A Helical Minibinder on a LysR-Family Substrate-Binding Domain

The target is the substrate-binding protein of a LysR-family transcriptional regulator from Lactobacillus intestinalis. Proteins of this family are bacterial transcription factors, and many respond to small molecules. The binder is a 64-residue minibinder with three helices followed by one strand. No binding was ever measured: the structures and the effects described here were all computed by a structure prediction model.

Target sequence: MPLYNEEIIGITRKDHPLTQYPQVSLTDLLPYHLITYFSQTSIGKKITSTFLNYNSNLSIAGEGNDELSLATQVLANDVVGIVVNNHFLDSFDIAKIKINLPKNTRTVFLAYNPKVKMSQSIQLLINLMNKNKA
Starting design: SKVLEFVKELNRNKNDPEKMEMFIEMFRELMKGEFSKGEIEDIIKQAVLLVLHPEETGVELKET

Structure prediction before any mutation:
């Protein structure tokens, strides 16, 4: 059962020049070093290939396991992070940069084993996971 | 949803207990004011069970 599609965004320090724009193109990212998920991961492979297929001169490297590790590096360095948008990022003093991507969808879903009776507690958790689909 | 984001991050880090604990603590802070403390702890318990023991719950989170 599909739950939602993920949004890919840029993250920067709040004083970064890209913060001046309501959204940016992949071409706008050419002057900057981009970091994203390790290329061994499914999402890291997808992001890196999408960006390099658009323009092979983009400077992009896989540098982290998760959004939080990448946010920490963005705060410490002059880099642009390319990450999945989520609410955990809201705890960091970073700017979120909207990126105009040609296609930006990834499906998260639940696989059920019909041989196992699902508890009421797990059903409640599943309902909470689905509540807004946003 | 915030709950889905939490379960997803636990699933990505199920082999790293320190990162799982970090996301648990961040989730407590994120959901403060939306749920009672007891409700938040129940959500955490079931999320961990779903991620670490899908054979017991009958449900597994997957990504394409």
């Amino acid at each position: 059962m599909p739950l939602y599609n993920e949004e890919i965004i840029g993250i920067t320090r709040k004083d970064h020049p890209l913060t001046q724009y309501p959204q940016v193109s992949l071409t706008d990212l050419l002057p900057y070093h981009l970091i994203t998920y390790f290329s061994q991961t499914s999402i890291g492979k997808k992001i890196t290939s999408t960006f390099l297929n658009y323009n092979s001169n983009l400077s992009i490297a896989g540098e982290g396991n998760d959004e939080l590790s990448l946010a920490t590096q963005v705060l410490a360095n002059d880099v642009v992070g390319i990450v999945v948008n989520n609410h955990f990022l809201d705890s960091f003093d970073i700017a979120k940069i909207k990126i105009n991507l040609p296609k930006n969808t990834r499906t998260v879903f639940l696989a059920y084993n019909p041989k196992v009776k699902m508890s009421q507690s797990i059903q409640l958790l599943i309902n909470l996971m689905n509540k807004n689909k946003a | 949803s915030k709950v889905l984001e939490f379960v997803k991050e636990l699933n990505r880090n199920k082999n790293d207990p320190e990162k799982m604990e970090m996301f648990i603590e961040m989730f407590r802070e994120l959901m403060k004011g939306e749920f009672s403390k007891g409700e938040i702890e129940d959500i955490i318990k079931q999320a961990v069970l779903l991620v670490l023991h899908p054979e017991e719950t009958g449900v597994e989170l997957k990504e394409t």

In the starting model, helix 1 of the binder lay across several patches of the target. V3, L4 and V7 met a greasy area around the target's Y4, L128 and M129, F6 sat against the target's F88, and K8 and R12 formed salt bridges with the target's acids E6 and E67. Helix 2 added M26 and L30 near F88, and K19 paired with the target's D66. Helix 3 rested on the target's helix around I122 and L125. The strand, residues 59 to 63, ran beside the target's strand at F109 to A111 and was joined to it by backbone hydrogen bonds. All swaps below are in the binder.

1. The first mutant was E56D/E63V. E56, in a loop, only grazed the target's V116. E63, on the strand, formed a salt bridge with the target's R106 but also lay near E6, another acid. The mutant was predicted to bind about on par with the starting design, which remained the best design so far. D56 still grazed V116, while V63 packed against R106 and V108. Contact with V108 and relief from E6 may have offset the lost salt bridge.

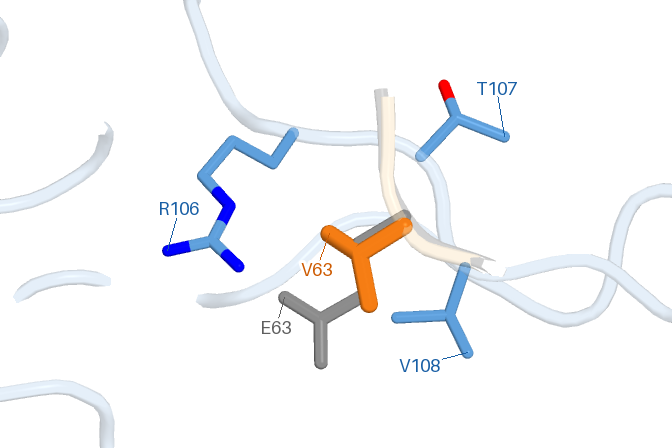
E63V, with the old side chain in gray, the new one in orange and the target's R106, T107 and V108 in blue. Only one of the repeated predictions is pictured each time, with dashes for its possible hydrogen bonds; a bond that most other predictions lack is treated as absent in the text.

2. The next mutant was L61M/T64D. L61, on the strand, packed against the target's V108 and L110. T64, just beyond it, shared backbone hydrogen bonds with T107, and its side chain bonded to the T107 backbone and touched F109. The predicted change in binding was close to none, and the starting design was kept. M61 held both of its predecessor's contacts; D64 kept only the backbone pairing. Methionine is similar in size and greasiness to leucine, which probably explains why it was tolerated.

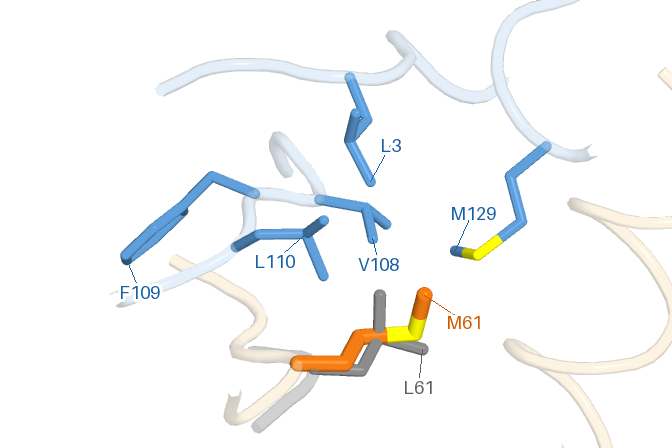
L61M beside the target's L3, V108, F109, L110 and M129.

3. L4F was a single swap on helix 1. L4 touched the target's L3, Y4 and M129. Carrying L4F, the binder was predicted to bind better than the starting design, so F4 was carried forward. The new ring packed against Y4, V108 and M129, and K8 gained contact with E6. The larger aromatic side chain probably covers more of this greasy patch.

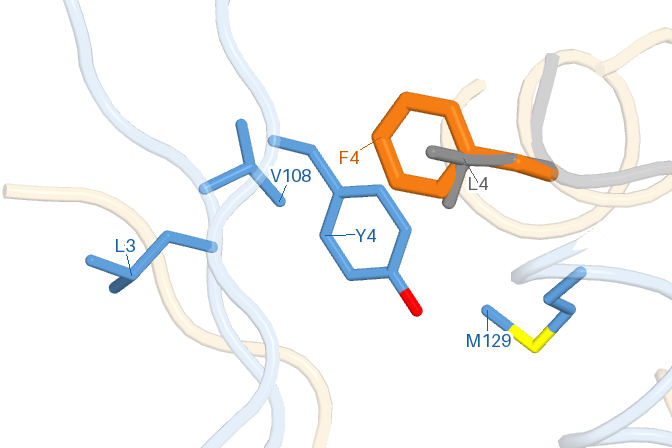
L4F beside the target's L3, Y4, V108 and M129.

4. F4I/E55L changed that same position and a loop residue. F4 packed against the target's Y4, V108 and M129, whereas E55 only brushed V116. The pair was predicted to weaken affinity for the target, and the best design so far was retained. I4 touched L3, Y4 and M129 but lost V108; L55 still only brushed V116. S1 also lost its bond to the L128 backbone. The smaller side chain at position 4 is the likelier cause, though E55L was not tested alone.

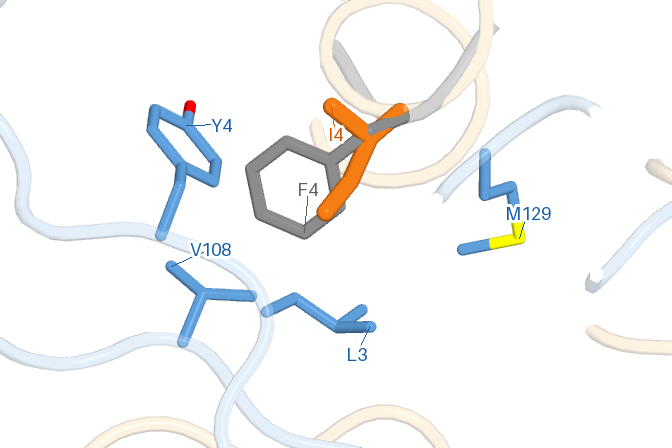
F4I beside the target's L3, Y4, V108 and M129.

5. L30Y altered helix 2, where L30 packed against the target's H87 and F88. Against the target, this mutant was predicted to perform worse than the best design so far and was dropped. Y30 gained a side-chain hydrogen bond to the H87 backbone and still touched H87, but contact with F88 was gone. One new polar bond apparently did not repay the lost greasy contact.

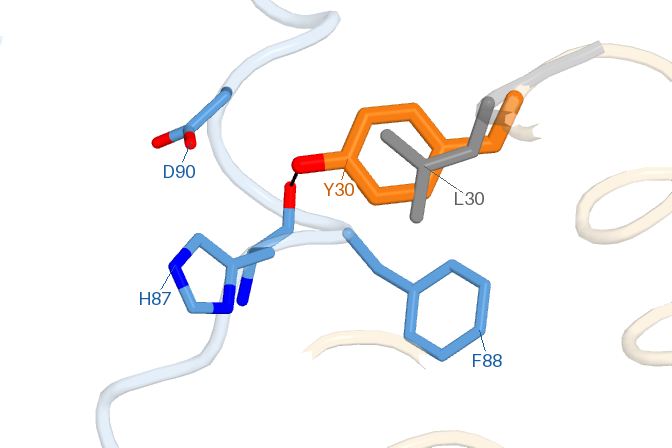
L30Y beside the target's H87, F88 and D90.

6. E9L/L30M came next. E9, on helix 1, packed against the target's F88 but sat near E67, an acid like itself; L30 packed against H87 and F88. The mutant was likely a tighter binder than the best design so far, by prediction, and both swaps were carried forward. L9 kept F88, M30 kept H87 and F88, and E5 gained F88, although M22 and F23 each lost a contact. Removing a negative charge from beside E67 probably helped, but the pair does not show how much each swap contributed.

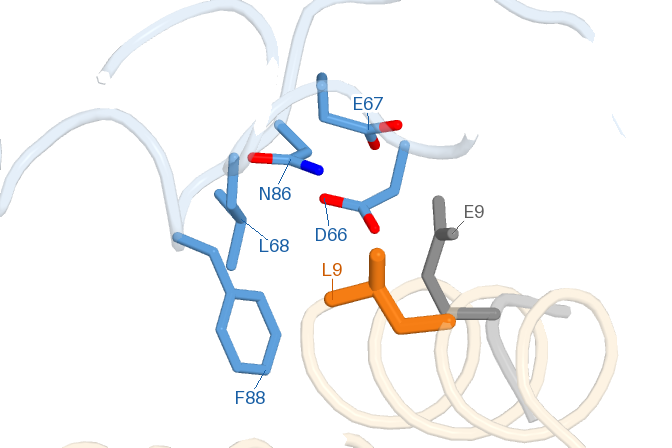
E9L beside the target's D66, E67, L68, N86 and F88.

7. F4W/M31Q returned to helix 1 and added a swap on helix 2. F4 packed against the target's Y4, V108 and M129; M31 had no steady contact with the target. The predicted change in binding was a decrease, and the best design so far stood. W4 reached V108, L110 and M129 but lost Y4, and Q31 also touched nothing steadily. Tryptophan may simply be too bulky here, though a contribution from M31Q cannot be excluded.

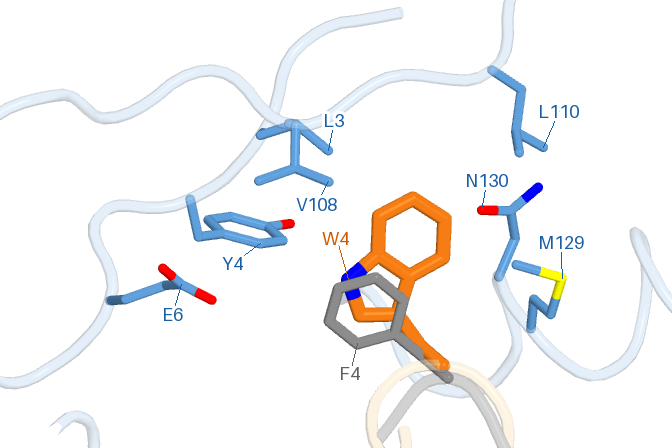
F4W beside the target's L3, Y4, E6, V108, L110, M129 and N130.

8. L50F/L61R joined helix 3 and the strand. L50 packed against the target's L125, and L61 against V108 and L110. Carrying this pair, the binder was predicted to bind far worse than the best design so far, and neither swap was kept. F50 still met L125, while R61 touched only L110. A charged side chain in a greasy setting is the likelier fault, but the two swaps were not separated.

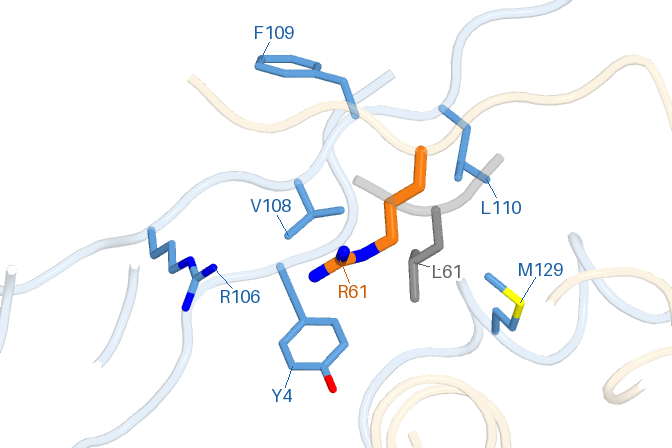
L61R beside the target's Y4, R106, V108, F109, L110 and M129.

9. F4V/K8E placed two changes one turn apart on helix 1. F4 packed against the target's Y4, V108 and M129, and K8 formed a salt bridge with E6. The pair was predicted to weaken affinity for the target and was not adopted. V4 lost V108. E8 now lay near E6 with the same charge, though it gained a salt bridge with R106 and contacts with Y4 and V108. The smaller side chain and the reversed charge are both plausible causes.

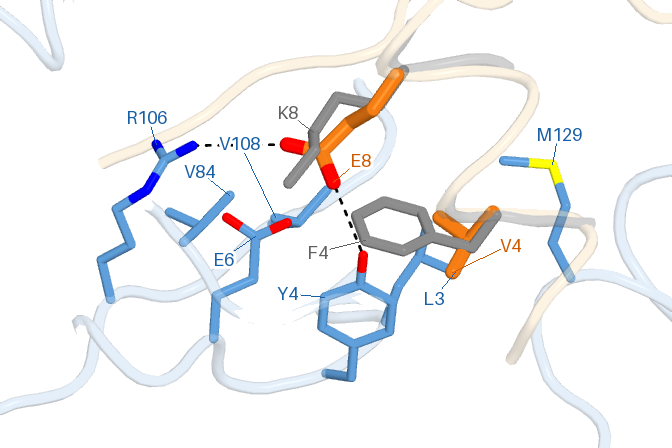
F4V and K8E beside the target's L3, Y4, E6, V84, R106, V108 and M129.

10. K19R/F23I altered helix 2. K19 formed a salt bridge with the target's D66, and F23 packed against L68. Against the target, this mutant was predicted to perform better than the best design so far, and both swaps were carried forward. R19 kept the salt bridge, while I23 only grazed L68 and F88. The contacts do not explain the gain, and it cannot be assigned to either swap.

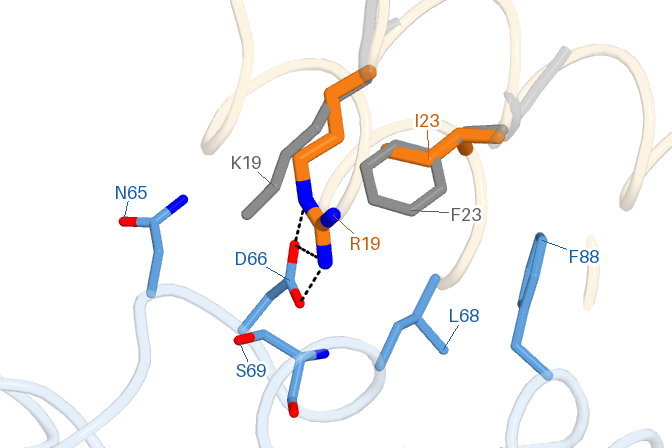
K19R and F23I beside the target's N65, D66, L68, S69 and F88.

11. K2R was a single swap near the start of helix 1, where K2 packed against the target's H87. The mutant was likely on par with the best design so far, by prediction, and K2 was kept. R2 packed against H87 as before. Both side chains are long and positively charged, so a small effect is unsurprising.

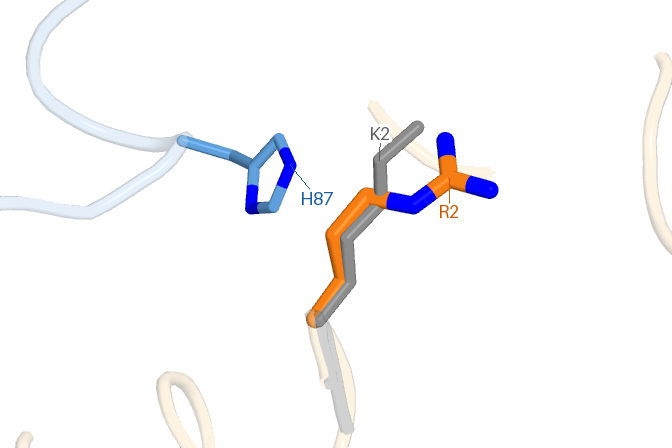
K2R beside the target's H87.

12. S1D/F6D put two acids near the start of the chain. The S1 side chain hydrogen-bonded to the backbone of the target's L128 and M129, and F6 packed against F88. The predicted change in binding was a large decrease, and the best design so far was unchanged. The model could not place either new residue reliably, so no new contacts can be described. Replacing an aromatic ring with a charged group beside F88 probably did much of the harm, but S1D may have added to it.

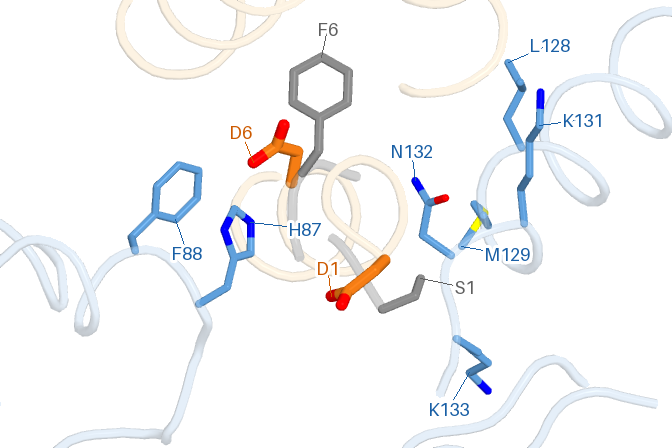
S1D and F6D beside the target's H87, F88, L128, M129, K131, N132 and K133.

13. N13E/E63R changed helix 1 and the strand. N13 hydrogen-bonded to the target's N65 and D66; E63, in the best design so far, packed against V108. Carrying both swaps, the binder was predicted to bind far worse, and they were discarded. E13 only grazed N65. R63 formed a salt bridge with E6 and kept V108, but lay near the like-charged R106. An acid placed near D66 and a base near R106 are both unfavorable on charge grounds, and their shares are unknown.

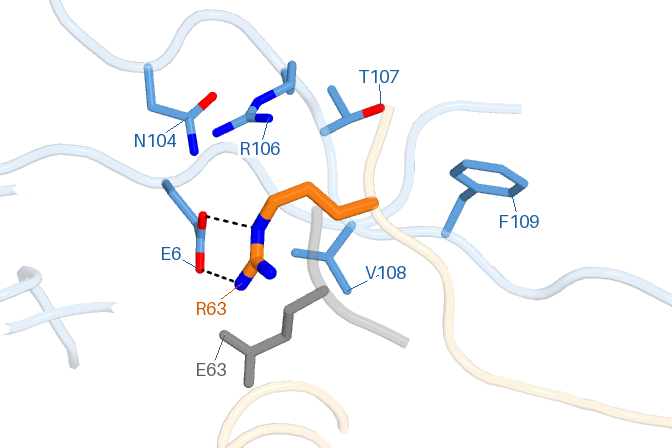
E63R beside the target's E6, N104, R106, T107, V108 and F109.

14. K62L/T64Q altered the end of the strand. K62 shared backbone hydrogen bonds with the target's F109 and packed against F109 and A111. T64 paired with T107 through its backbone, bonded to the T107 backbone through its side chain, touched F109, and made a backbone hydrogen bond to S42. The pair was predicted to leave affinity for the target about as it was, and the best design so far was kept. L62 and Q64 both preserved the backbone pairing, though L62 lost its packing on F109 and Q64 lost the other hydrogen bonds. The surviving pairing may account for the small effect.

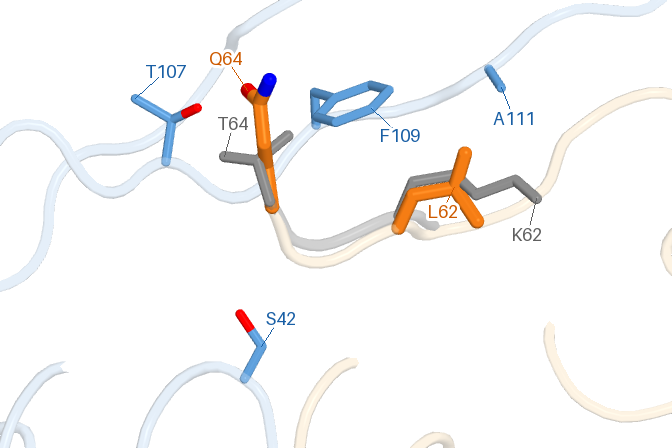
T64Q and K62L beside the target's S42, T107, F109 and A111.

15. F4I/R12Q combined two helix 1 positions. F4 packed against the target's Y4, V108 and M129. R12 made a salt bridge with E67 and a backbone hydrogen bond to N65. Against the target, the mutant was predicted to perform far worse than the best design so far, and it was rejected. I4 lost V108, and Q12 kept only the backbone bond. Uncharged glutamine cannot replace a salt bridge, which may have compounded the loss at position 4.

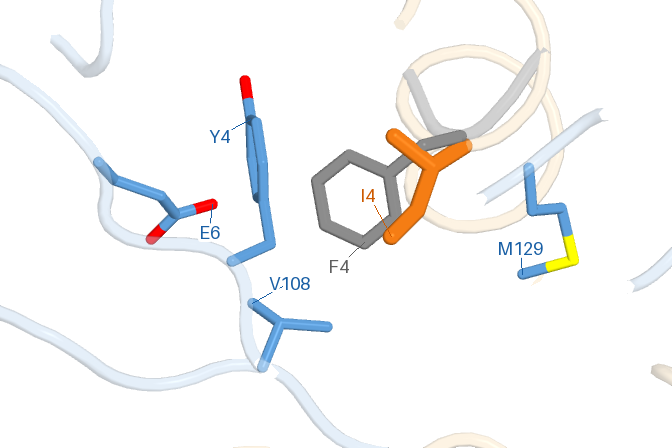
F4I beside the target's Y4, E6, V108 and M129.

16. E56Y revisited the loop residue that only grazed the target's V116. The mutant was likely about level with the best design so far, by prediction, and E56 was kept. Y56 also did no more than graze V116. A side chain with so little contact has little to lose or gain.

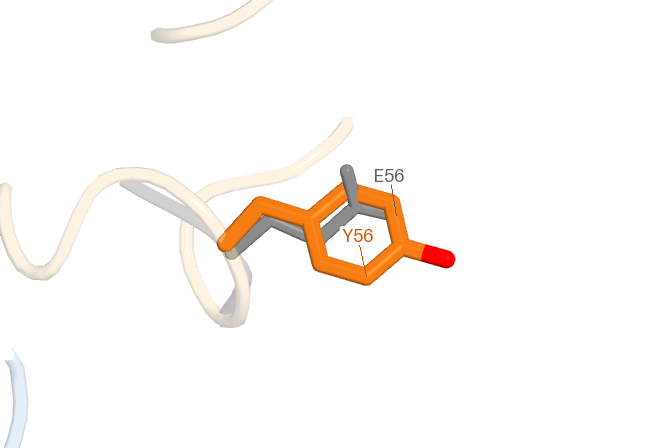
E56Y, with no target residue close enough to be drawn.

17. L9A trimmed a helix 1 side chain that packed against the target's D66, L68 and F88. The predicted change in binding was a large decrease, and L9 was kept. A9 had no steady contact with the target. Nearby, R12 and N13 lost hydrogen bonds to N65, and F27 lost F88, while I23 gained L68. Alanine is probably too small to fill the space, and as a single swap this result belongs to position 9 alone.

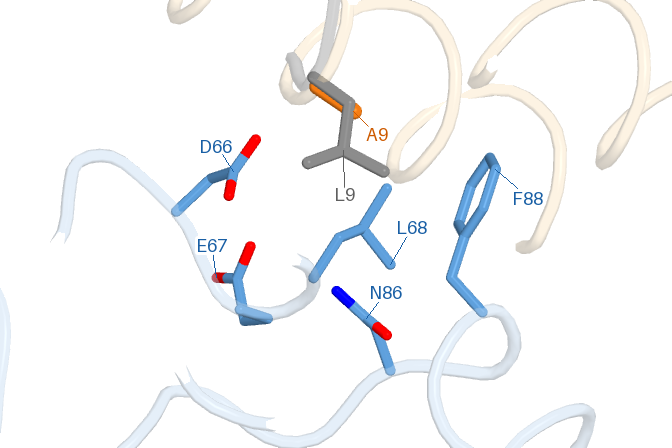
L9A beside the target's D66, E67, L68, N86 and F88.

18. V7L/L61V exchanged side chains of similar character but different size. V7 packed against the target's M129, and L61 against V108 and L110. Carrying the pair, the binder was predicted to bind far worse than the best design so far, which again stood. L7 still met M129, but V61 only grazed V108, F109 and L110. S1 and V3 lost contacts with L128, and L50 exchanged L125 for I122. Valine may be too short at position 61, though V7L could also be responsible.

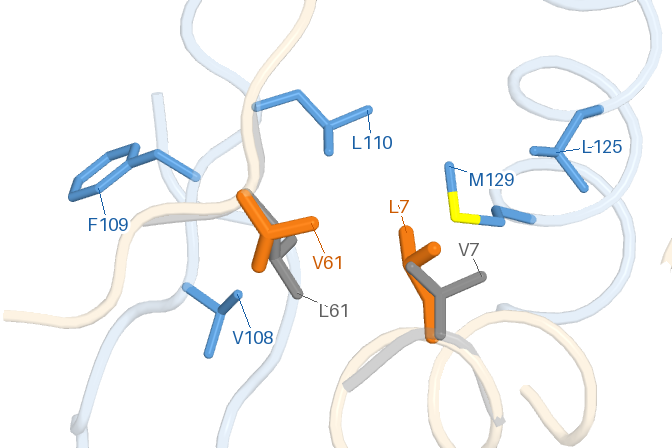
L61V and V7L beside the target's V108, F109, L110, L125 and M129.

The overall best was therefore the design that emerged from the tenth mutant, carrying L4F, E9L, K19R, F23I and L30M. It was predicted to bind far better than the starting design.

Final design: SKVFEFVKLLNRNKNDPERMEMIIEMFREMMKGEFSKGEIEDIIKQAVLLVLHPEETGVELKET

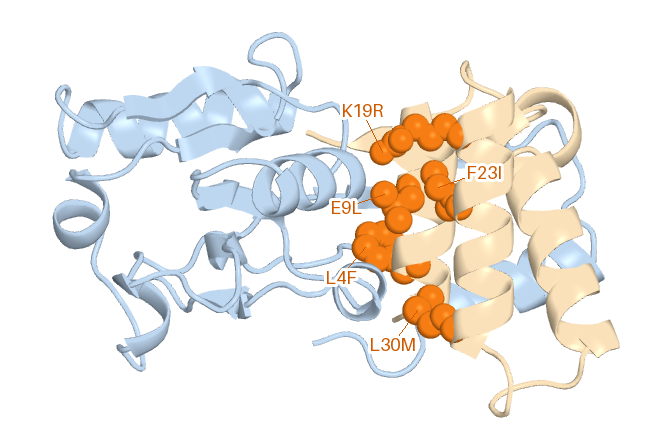
The whole final complex, with the target in pale blue, the binder in pale orange and the side chains that differ from the start as orange spheres.

What this target wants from a binder, as far as the predictions go, is a greasy, well-fitted helix 1 with charges placed to match. At position 4, beside the target's Y4, V108 and M129, they favor phenylalanine: it beat leucine in a clean test, while isoleucine, valine and tryptophan appeared only in weaker pairs. At position 9, near L68 and F88, they favor leucine; alanine alone was far worse. An aromatic residue at position 6 seems to suit F88, since aspartate there belonged to a pair that failed badly.

On helix 2, position 30 favors a flexible, greasy side chain: tyrosine was worse than leucine, and methionine came in with a winning pair. On the strand, position 61 accepted methionine, but arginine and valine each appeared in much weaker pairs, so a long, uncharged side chain looks safest.

The target's acids E6, E67 and D66 favor positive partners at positions 8, 12 and 19, and new acids near them are best avoided, although the evidence at 8 and 12 comes from paired swaps. Positions 2, 56, 62 and 64 tolerated the changes tried, provided the strand's backbone pairing survived. They offer room for adjustment, but little sign of predicted gain.